ClpS is an adapter protein that delivers substrates to the ATP-dependent Clp protease. The site studied here was a mostly helical surface with an adjoining loop, and the binder was an antibody Fv.

Target sequence: MVMVVNTSSPSPGGAAVIEKQSERVRKRSPRYKVLLHNDPVNTMEYVVTTLQQVVPQLSEQDAMAVMLEAHNTGVGLVIVCDLEPAEFYCETLKAKGLTSTLEPES

Starting design: VH: EVQLVQSGAEVKKPGSSVKVSCKASGGNFRLSTISWVRQAPGQGLEWMGGIIIVLDTTNYAQKFQGRVTITADESTSTAYMELSSLRSEDTAVYYCARPGGDPFALDIWGQGTLVTVSS VL: NFMLTQPHSVSESPGKTVTISCTRSSGSISGYNVYWYQQRPGSAPTTVIYRGTNRPSGVPDRFSGSIDSSSNSASLTISGLKTEDEADYYCQSTTDSFKRFVFGGGTKLTVL

Backbone model:
Amino acid sequence: MVMVVNTSSPSPGGAAVIEKQSERVRKRSPRYKVLLHNDPVNTMEYVVTTLQQVVPQLSEQDAMAVMLEAHNTGVGLVIVCDLEPAEFYCETLKAKGLTSTLEPES
Amino acid sequence: EVQLVQSGAEVKKPGSSVKVSCKASGGNFRLSTISWVRQAPGQGLEWMGGIIIVLDTTNYAQKFQGRVTITADESTSTAYMELSSLRSEDTAVYYCARPGGDPFALDIWGQGTLVTVSS
Amino acid sequence: NFMLTQPHSVSESPGKTVTISCTRSSGSISGYNVYWYQQRPGSAPTTVIYRGTNRPSGVPDRFSGSIDSSSNSASLTISGLKTEDEADYYCQSTTDSFKRFVFGGGTKLTVL
């Protein structure tokens, strides 16, 4: 497994400062975007309620906004999370008839 | 079955305001959008604006910006459109409409509300 | 901003075919969905085509929609015309999300 290493450290004033500043932005594990794609088949209500079922931390407002974004631009951001939950959300959304993909946050 | 029932016809004087109601039954009111579309006698359909209810986000056609206010009351499942500074050219049938499935298809329409503006 | 331009009127005999055009003034017609509505006198509009080519349940299969990217237009075609098809027809599209809906000027279909 290859970790993504953040190498954007500033010029050092002291070695200890550089390490702690870099680790402050260090990801604990790789982060992934869970994306919802445009859905020409399912109703707004089905998409919104399904998003909340799969990702219960989404409010109705969040889920509605994601659905509209997906419809308008082709893709909406569902959540950013660690790989394991992202894979679970993506596969569960697909199992419920929605189109979902993952991509690294950066 | 989703239905939209609008308030009754109104006769108004120039310079006044009108507020038309649109009561929804069936469906999920919070997860809907409501558009307001008017039609002057013998004329075409003209979108005035709309609201995304759960987001409380309104958008207005530029022609009506500053004169139209669209609101929703979730406790009564009712949307409202208020048009101010009425003129005779505002005489029209005013419709509310919402999607059935596709968010940009206006599938479900109210019966229309005739607003007559005359001196 | 964009406009949707339709012919003001079309007429045709029962049993024949008519096509109503809807030309988009700016932006690609195929980049945004197109919707068609039928409105009979004294009634609210009803959807006859959604997303350019699809018929809602209950709309007769003699109604069809098409998109022509080369002319930047959508078309509503009604074959086997019936006197009950006499109505006004509107196309509709958008540019952003929910931010703006644009209707065409409407086409009065007369069935003679």

Binder residues are marked HC (heavy chain) or LC (light chain) and numbered sequentially along each chain; unmarked residues belong to ClpS. All structures and outcomes here were computed, and no affinity was measured. Each round modified the reference, the best design up to that point.

## Round 1: HC 102

Serine in place of HC Asp102, in CDR-H3, left predicted affinity about the same. The aspartate had only grazed the target's His71, so there was apparently little to lose when serine made no lasting contact. The starting design remained the reference.

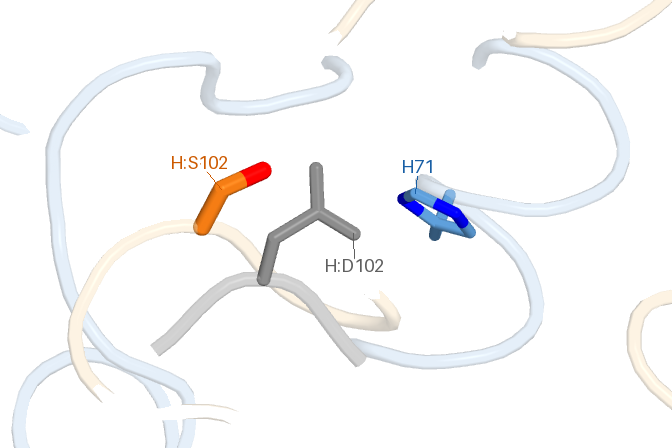
Serine (orange) in place of HC Asp102 (gray), beside the target's His71 (blue). In every panel, a dashed line is a polar contact in that particular model; the text counts only contacts that most of the models share.

## Round 2: HC 28 and LC 97

Histidine in place of HC Asn28 and glutamine in place of LC Ser97 made no clear difference to predicted binding and were dropped. In CDR-H1, histidine rested against Glu45, which asparagine had only brushed. In CDR-L3, glutamine preserved a hydrogen bond to Asn72 through its own backbone.

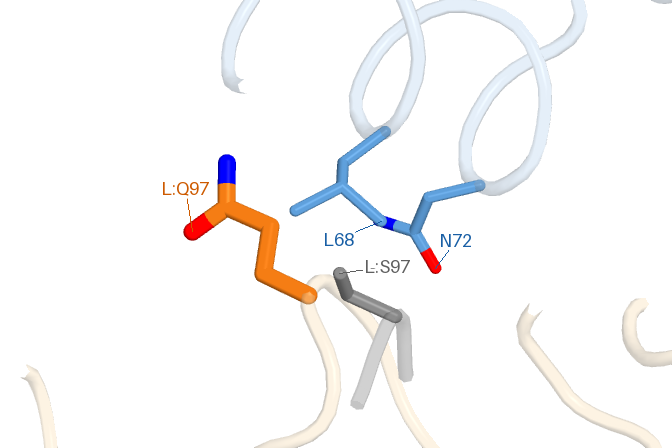
Glutamine in place of LC Ser97, near ClpS Leu68 and Asn72.

## Round 3: HC 100 and 104

Isoleucine in place of HC Gly100, with tyrosine in place of HC Phe104, gave a better predicted binder. Tyrosine kept the ring against His71 and Asn72 and added a hydrogen bond to Asn72, plausibly through its hydroxyl. Isoleucine lightly touched Thr43 and Met44, where glycine had no stable contact. Either CDR-H3 substitution could have helped, and both entered the reference.

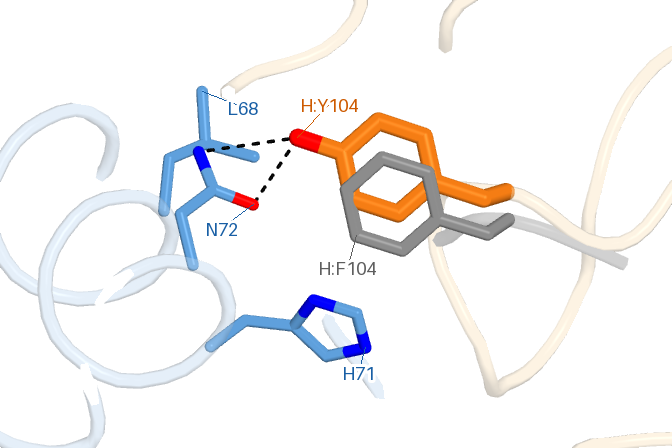
Tyrosine in place of HC Phe104, with ClpS Leu68, His71 and Asn72.

## Round 4: HC 54 and 104

Leucine in place of HC Val54 and isoleucine in place of HC Tyr104 were together expected to reduce affinity. In CDR-H2, leucine met Glu60, Gln61 and Met64 as valine had. Isoleucine kept His71 but let go of Asn72, a loss that new LC hydrogen bonds may not have offset. Neither was kept.

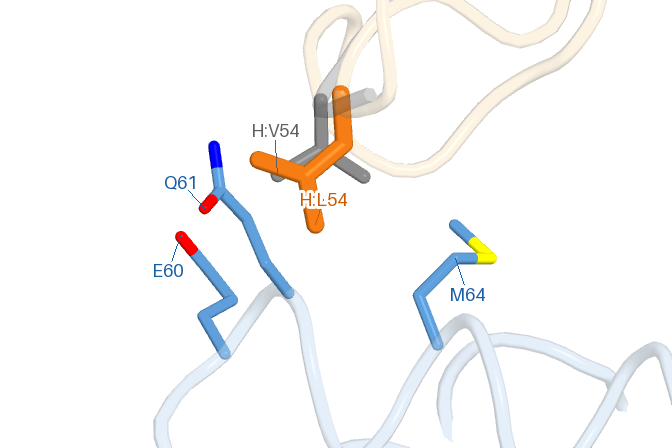
Leucine in place of HC Val54, with ClpS Glu60, Gln61 and Met64.

## Round 5: HC 33 and 101

Isoleucine in place of HC Thr33, paired with glutamate in place of HC Gly101, was expected to enhance affinity. Threonine had hardly reached Met44, whereas isoleucine lay against Met44 and Met64, a natural hydrophobic match. Glutamate leaned on Thr43, which glycine had skimmed, and HC Ile100 gained a backbone hydrogen bond with Met44. Both substitutions were carried forward.

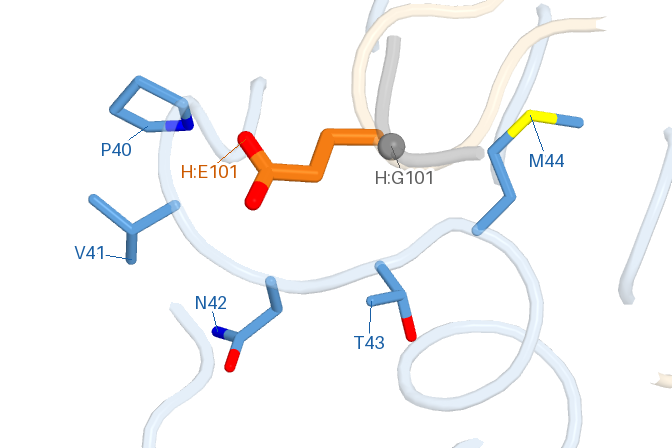
Glutamate in place of HC Gly101, alongside ClpS Pro40 through Met44.

## Round 6: HC 28 and 103

A far poorer predicted binder came from aspartate in place of HC Asn28 and arginine in place of HC Pro103. Aspartate brought negative charge near Glu45 and Glu60, while arginine gave up proline's close fit against Met44, Leu68 and His71. The binder shifted on the target. Both repulsion and lost packing may have contributed, and the reference stood.

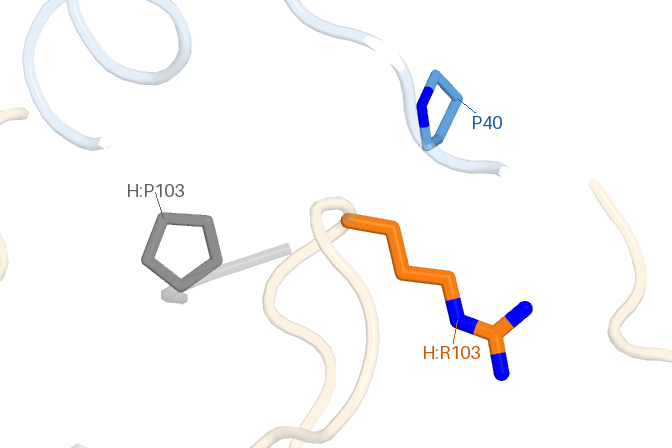
Arginine in place of HC Pro103, superimposed near ClpS Pro40.

## Round 7: HC 33 and 54

Threonine in place of HC Ile33 and isoleucine in place of HC Val54 were expected to reduce affinity sharply and were discarded. The outgoing residues had both touched Met64, but the variant could not be placed reliably, leaving no new contacts to interpret.

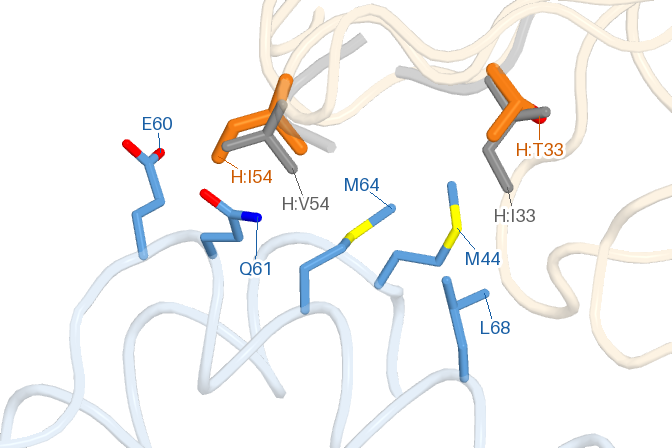
Threonine in place of HC Ile33 and isoleucine in place of HC Val54, with ClpS Met44, Glu60 and Met64.

## Round 8: LC 98

With leucine in place of LC Phe98, predicted affinity held steady. A glancing contact with Asn72 gave way to hydrophobic contact with Leu68, an exchange that did not displace the reference.

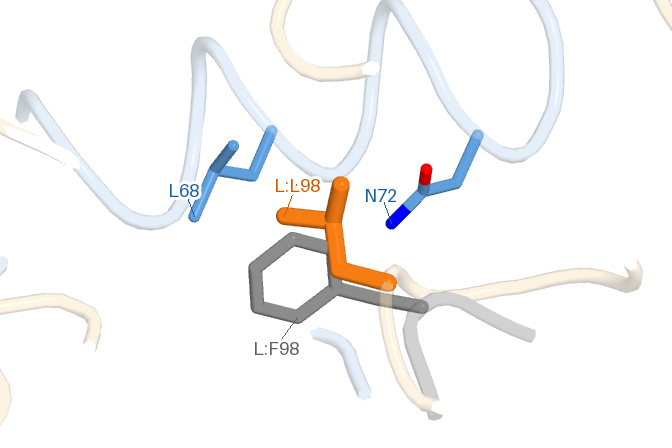
Leucine in place of LC Phe98, near ClpS Leu68 and Asn72.

## Round 9: HC 55 and 103

Glutamine in place of HC Leu55 and serine in place of HC Pro103 made a much poorer predicted binder, which was set aside. Leucine had covered Gln61 and Met64, and proline Met44, Leu68 and His71. Polar replacements might suit this largely oily surface badly, but the modelled complex was too uncertain to tell.

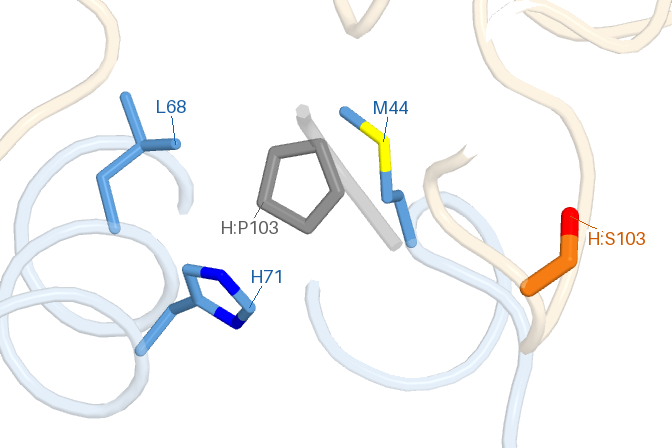
Serine in place of HC Pro103, overlaid beside ClpS Met44, Leu68 and His71.

## Round 10: HC 101

Restoring glycine in place of HC Glu101 was expected to enhance affinity. Contact with Thr43 gave way to a hydrogen bond between the glycine and Met44 backbones, perhaps permitted by glycine's flexibility. HC Asp102 also settled against His71, and LC Arg51 bonded to the Asp39 backbone. This became the reference. It differed from the round 3 design only by HC Ile33, pointing to that residue as the source of round 5's gain.

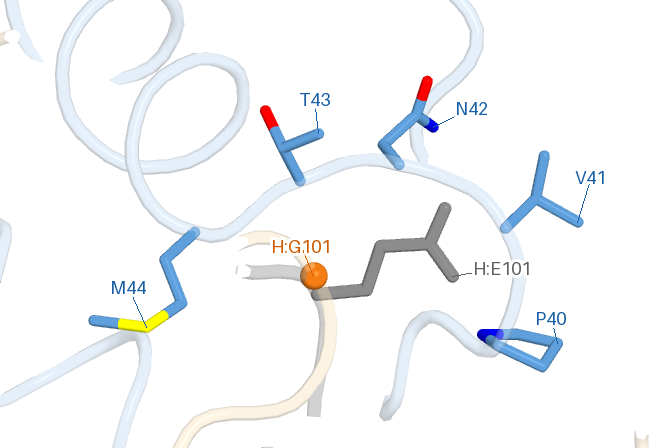
Glycine in place of HC Glu101, alongside ClpS Pro40 through Met44.

## Round 11: HC 27 and 103

The variant with lysine in place of HC Gly27 and tyrosine in place of HC Pro103 was a far poorer predicted binder. Lysine found no stable partner. Tyrosine reached beyond proline's contacts to Met44 and Met67, but HC Ile33 and HC Gly101 lost their hold on Met44, suggesting that the ring crowded its neighbours. The reference stayed.

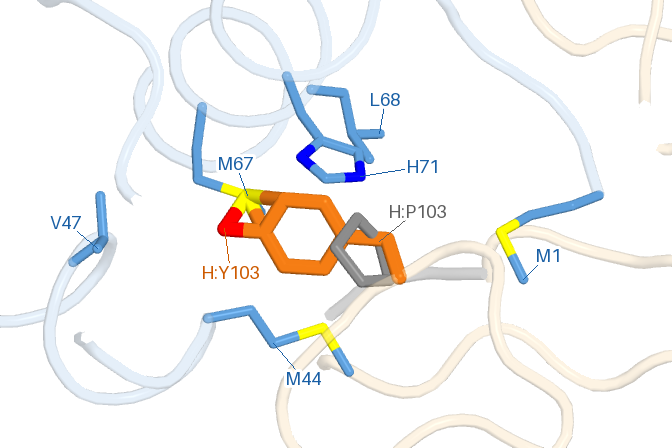
Tyrosine in place of HC Pro103, among ClpS Met44, Met67, Leu68 and His71.

## Round 12: HC 28 and 30

Arginine in place of HC Asn28 and lysine in place of HC Arg30 yielded a comparable predicted binder and were not retained. Both formed salt bridges with Glu60, as HC Arg30 had. Any benefit may have been cancelled by the loss of HC Gly101's backbone bond to Met44.

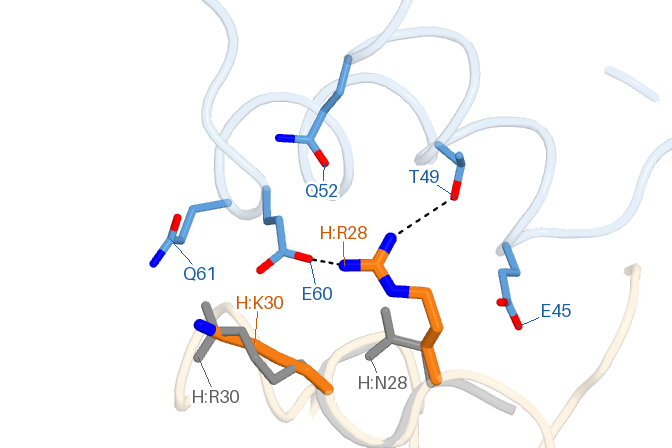
Arginine in place of HC Asn28 and lysine in place of HC Arg30, near ClpS Glu45 and Glu60.

## Round 13: LC 51

Methionine in place of LC Arg51, in CDR-L2, was expected to leave affinity much as it was. Nonpolar contact with Pro40 replaced the hydrogen bond to the Asp39 backbone, seemingly an even trade. The reference kept arginine.

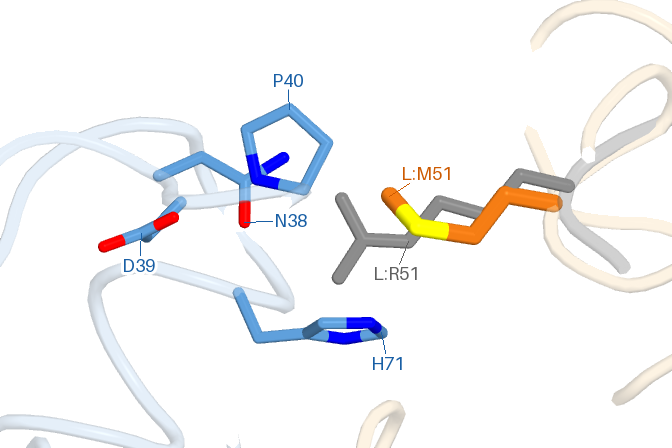
Methionine in place of LC Arg51, beside ClpS Asp39 and Pro40.

## Round 14: HC 103 and LC 50

Serine in place of HC Pro103, with leucine in place of framework residue LC Tyr50, was expected to reduce affinity greatly. Serine lost Leu68 and scarcely reached His71, while leucine lost tyrosine's faint contact with Pro40. CDR-H2 packing against Met64 and the HC Gly101 backbone bond also disappeared, suggesting wider loosening. Both substitutions were dropped.

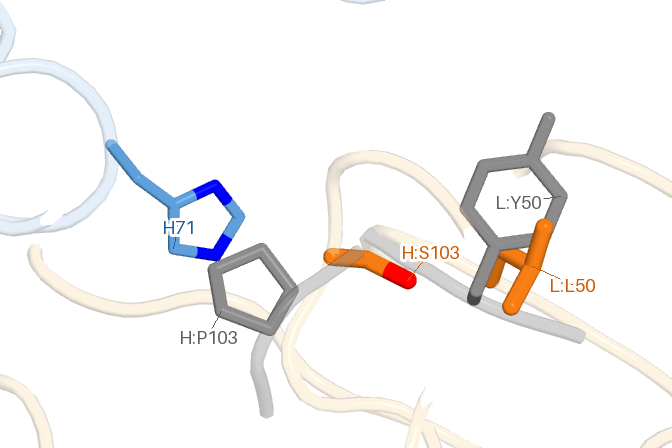
Serine in place of HC Pro103 and leucine in place of LC Tyr50, superimposed near ClpS His71.

## Round 15: HC 104 and LC 98

Phenylalanine in place of HC Tyr104 and methionine in place of LC Phe98 produced a poorer predicted binder. The HC ring still met His71 and Asn72 but lacked the hydrogen bond, and methionine lost LC Phe98's contact with Asn72. Either loss could have mattered, and neither substitution was kept.

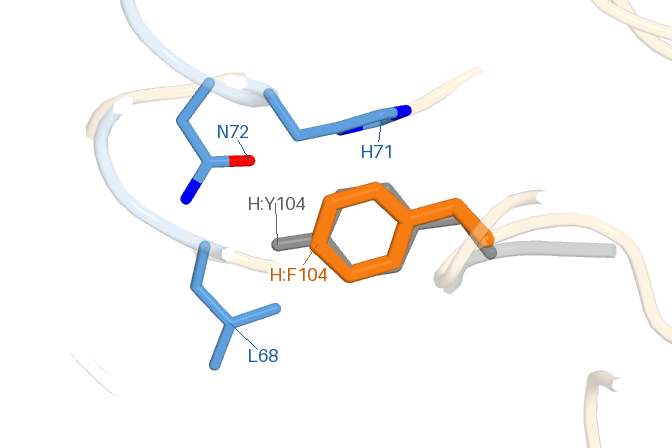
Phenylalanine in place of HC Tyr104, with ClpS Leu68, His71 and Asn72.

## Round 16: HC 30 and 54

Lysine in place of HC Arg30 plus tyrosine in place of HC Val54 was expected to reduce affinity severely. No trustworthy structure emerged, and the reference held. Since the lysine had been tolerated in round 12, suspicion fell on tyrosine's bulk where valine had fitted against Glu60, Gln61 and Met64.

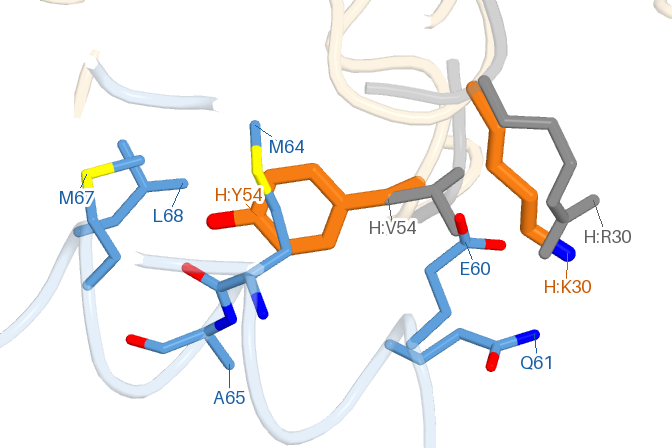
Lysine in place of HC Arg30 and tyrosine in place of HC Val54, overlaid near ClpS Glu60, Gln61 and Met64.

## Round 17: HC 54

On its own, isoleucine in place of HC Val54 gave a poorer predicted binder. It touched the same residues as valine, but HC Arg30 no longer packed against Glu60, nor HC Ile52 against Met64. Even one extra carbon may have nudged these neighbours away. Valine stayed.

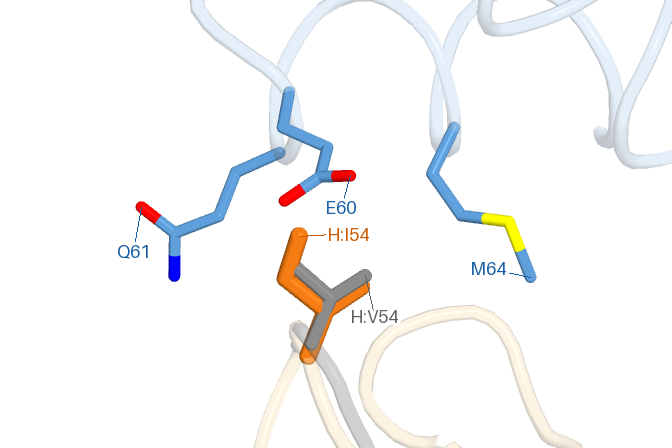
Isoleucine in place of HC Val54, with ClpS Glu60, Gln61 and Met64.

## Round 18: HC 31 and 33

Tyrosine in place of HC Leu31 and leucine in place of HC Ile33 resulted in a much poorer predicted binder. Both kept their predecessors' contacts, and tyrosine added a hydrogen bond to Glu60. However, HC Gly101 lost its bond to Met44 and HC Asp102 released His71, so reshaping CDR-H1 may have disturbed CDR-H3. Neither was adopted.

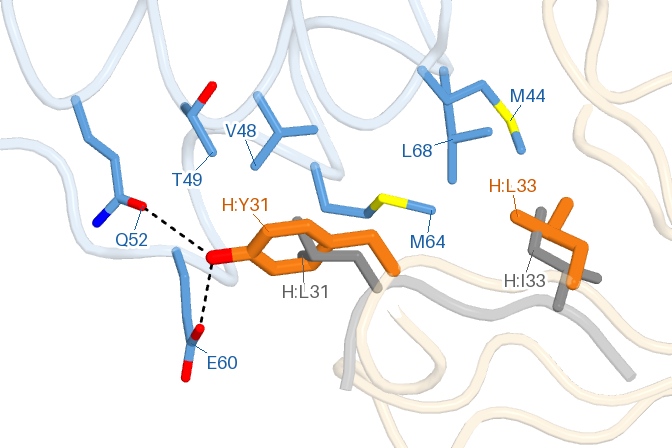
Tyrosine in place of HC Leu31 and leucine in place of HC Ile33, with ClpS Met44, Val48, Glu60 and Met64.

## What the predictions favored

The best design was the round 10 reference, a far better predicted binder than the start. It carried isoleucine in place of both HC Thr33 and HC Gly100, and tyrosine in place of HC Phe104.

Final design: VH: EVQLVQSGAEVKKPGSSVKVSCKASGGNFRLSIISWVRQAPGQGLEWMGGIIIVLDTTNYAQKFQGRVTITADESTSTAYMELSSLRSEDTAVYYCARPIGDPYALDIWGQGTLVTVSS VL: NFMLTQPHSVSESPGKTVTISCTRSSGSISGYNVYWYQQRPGSAPTTVIYRGTNRPSGVPDRFSGSIDSSSNSASLTISGLKTEDEADYYCQSTTDSFKRFVFGGGTKLTVL

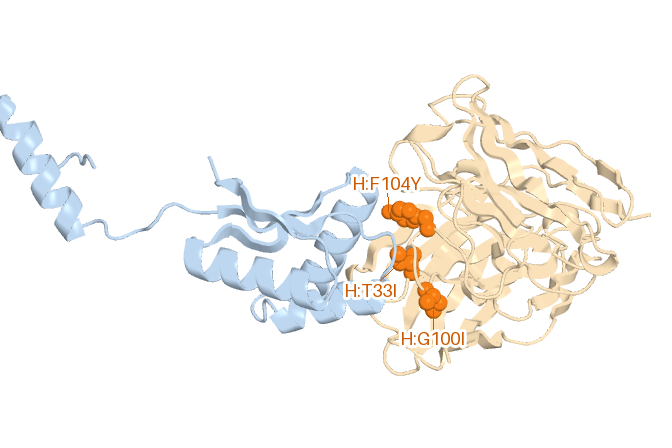
The final complex, with ClpS pale blue, the binder pale orange and side chains differing from the start as orange spheres.

The predictions favored compact hydrophobic side chains across the ClpS helices: HC Ile33 against Met44 and Met64, HC Leu31 against Val48, and HC Ile52, HC Val54 and HC Leu55 around Met64. In CDR-H3, they favored glycine at HC 101, its backbone joining that of HC Ile100 in bonding to Met44. Proline at HC 103, against Leu68 and His71, and tyrosine at HC 104, bonded to Asn72, also appeared preferred, although neither was varied alone. A positive residue at HC 30 complemented Glu60, while LC 51 and LC 98 tolerated some change.

The predictions argued against enlarging HC Val54 and, on the less direct evidence of paired substitutions, against replacing HC Pro103, removing the HC Tyr104 hydroxyl, adding bulk at HC 31 or putting an acid at HC 28. Extra contacts brought no expected gain in affinity when they came at the cost of backbone bonding to Met44.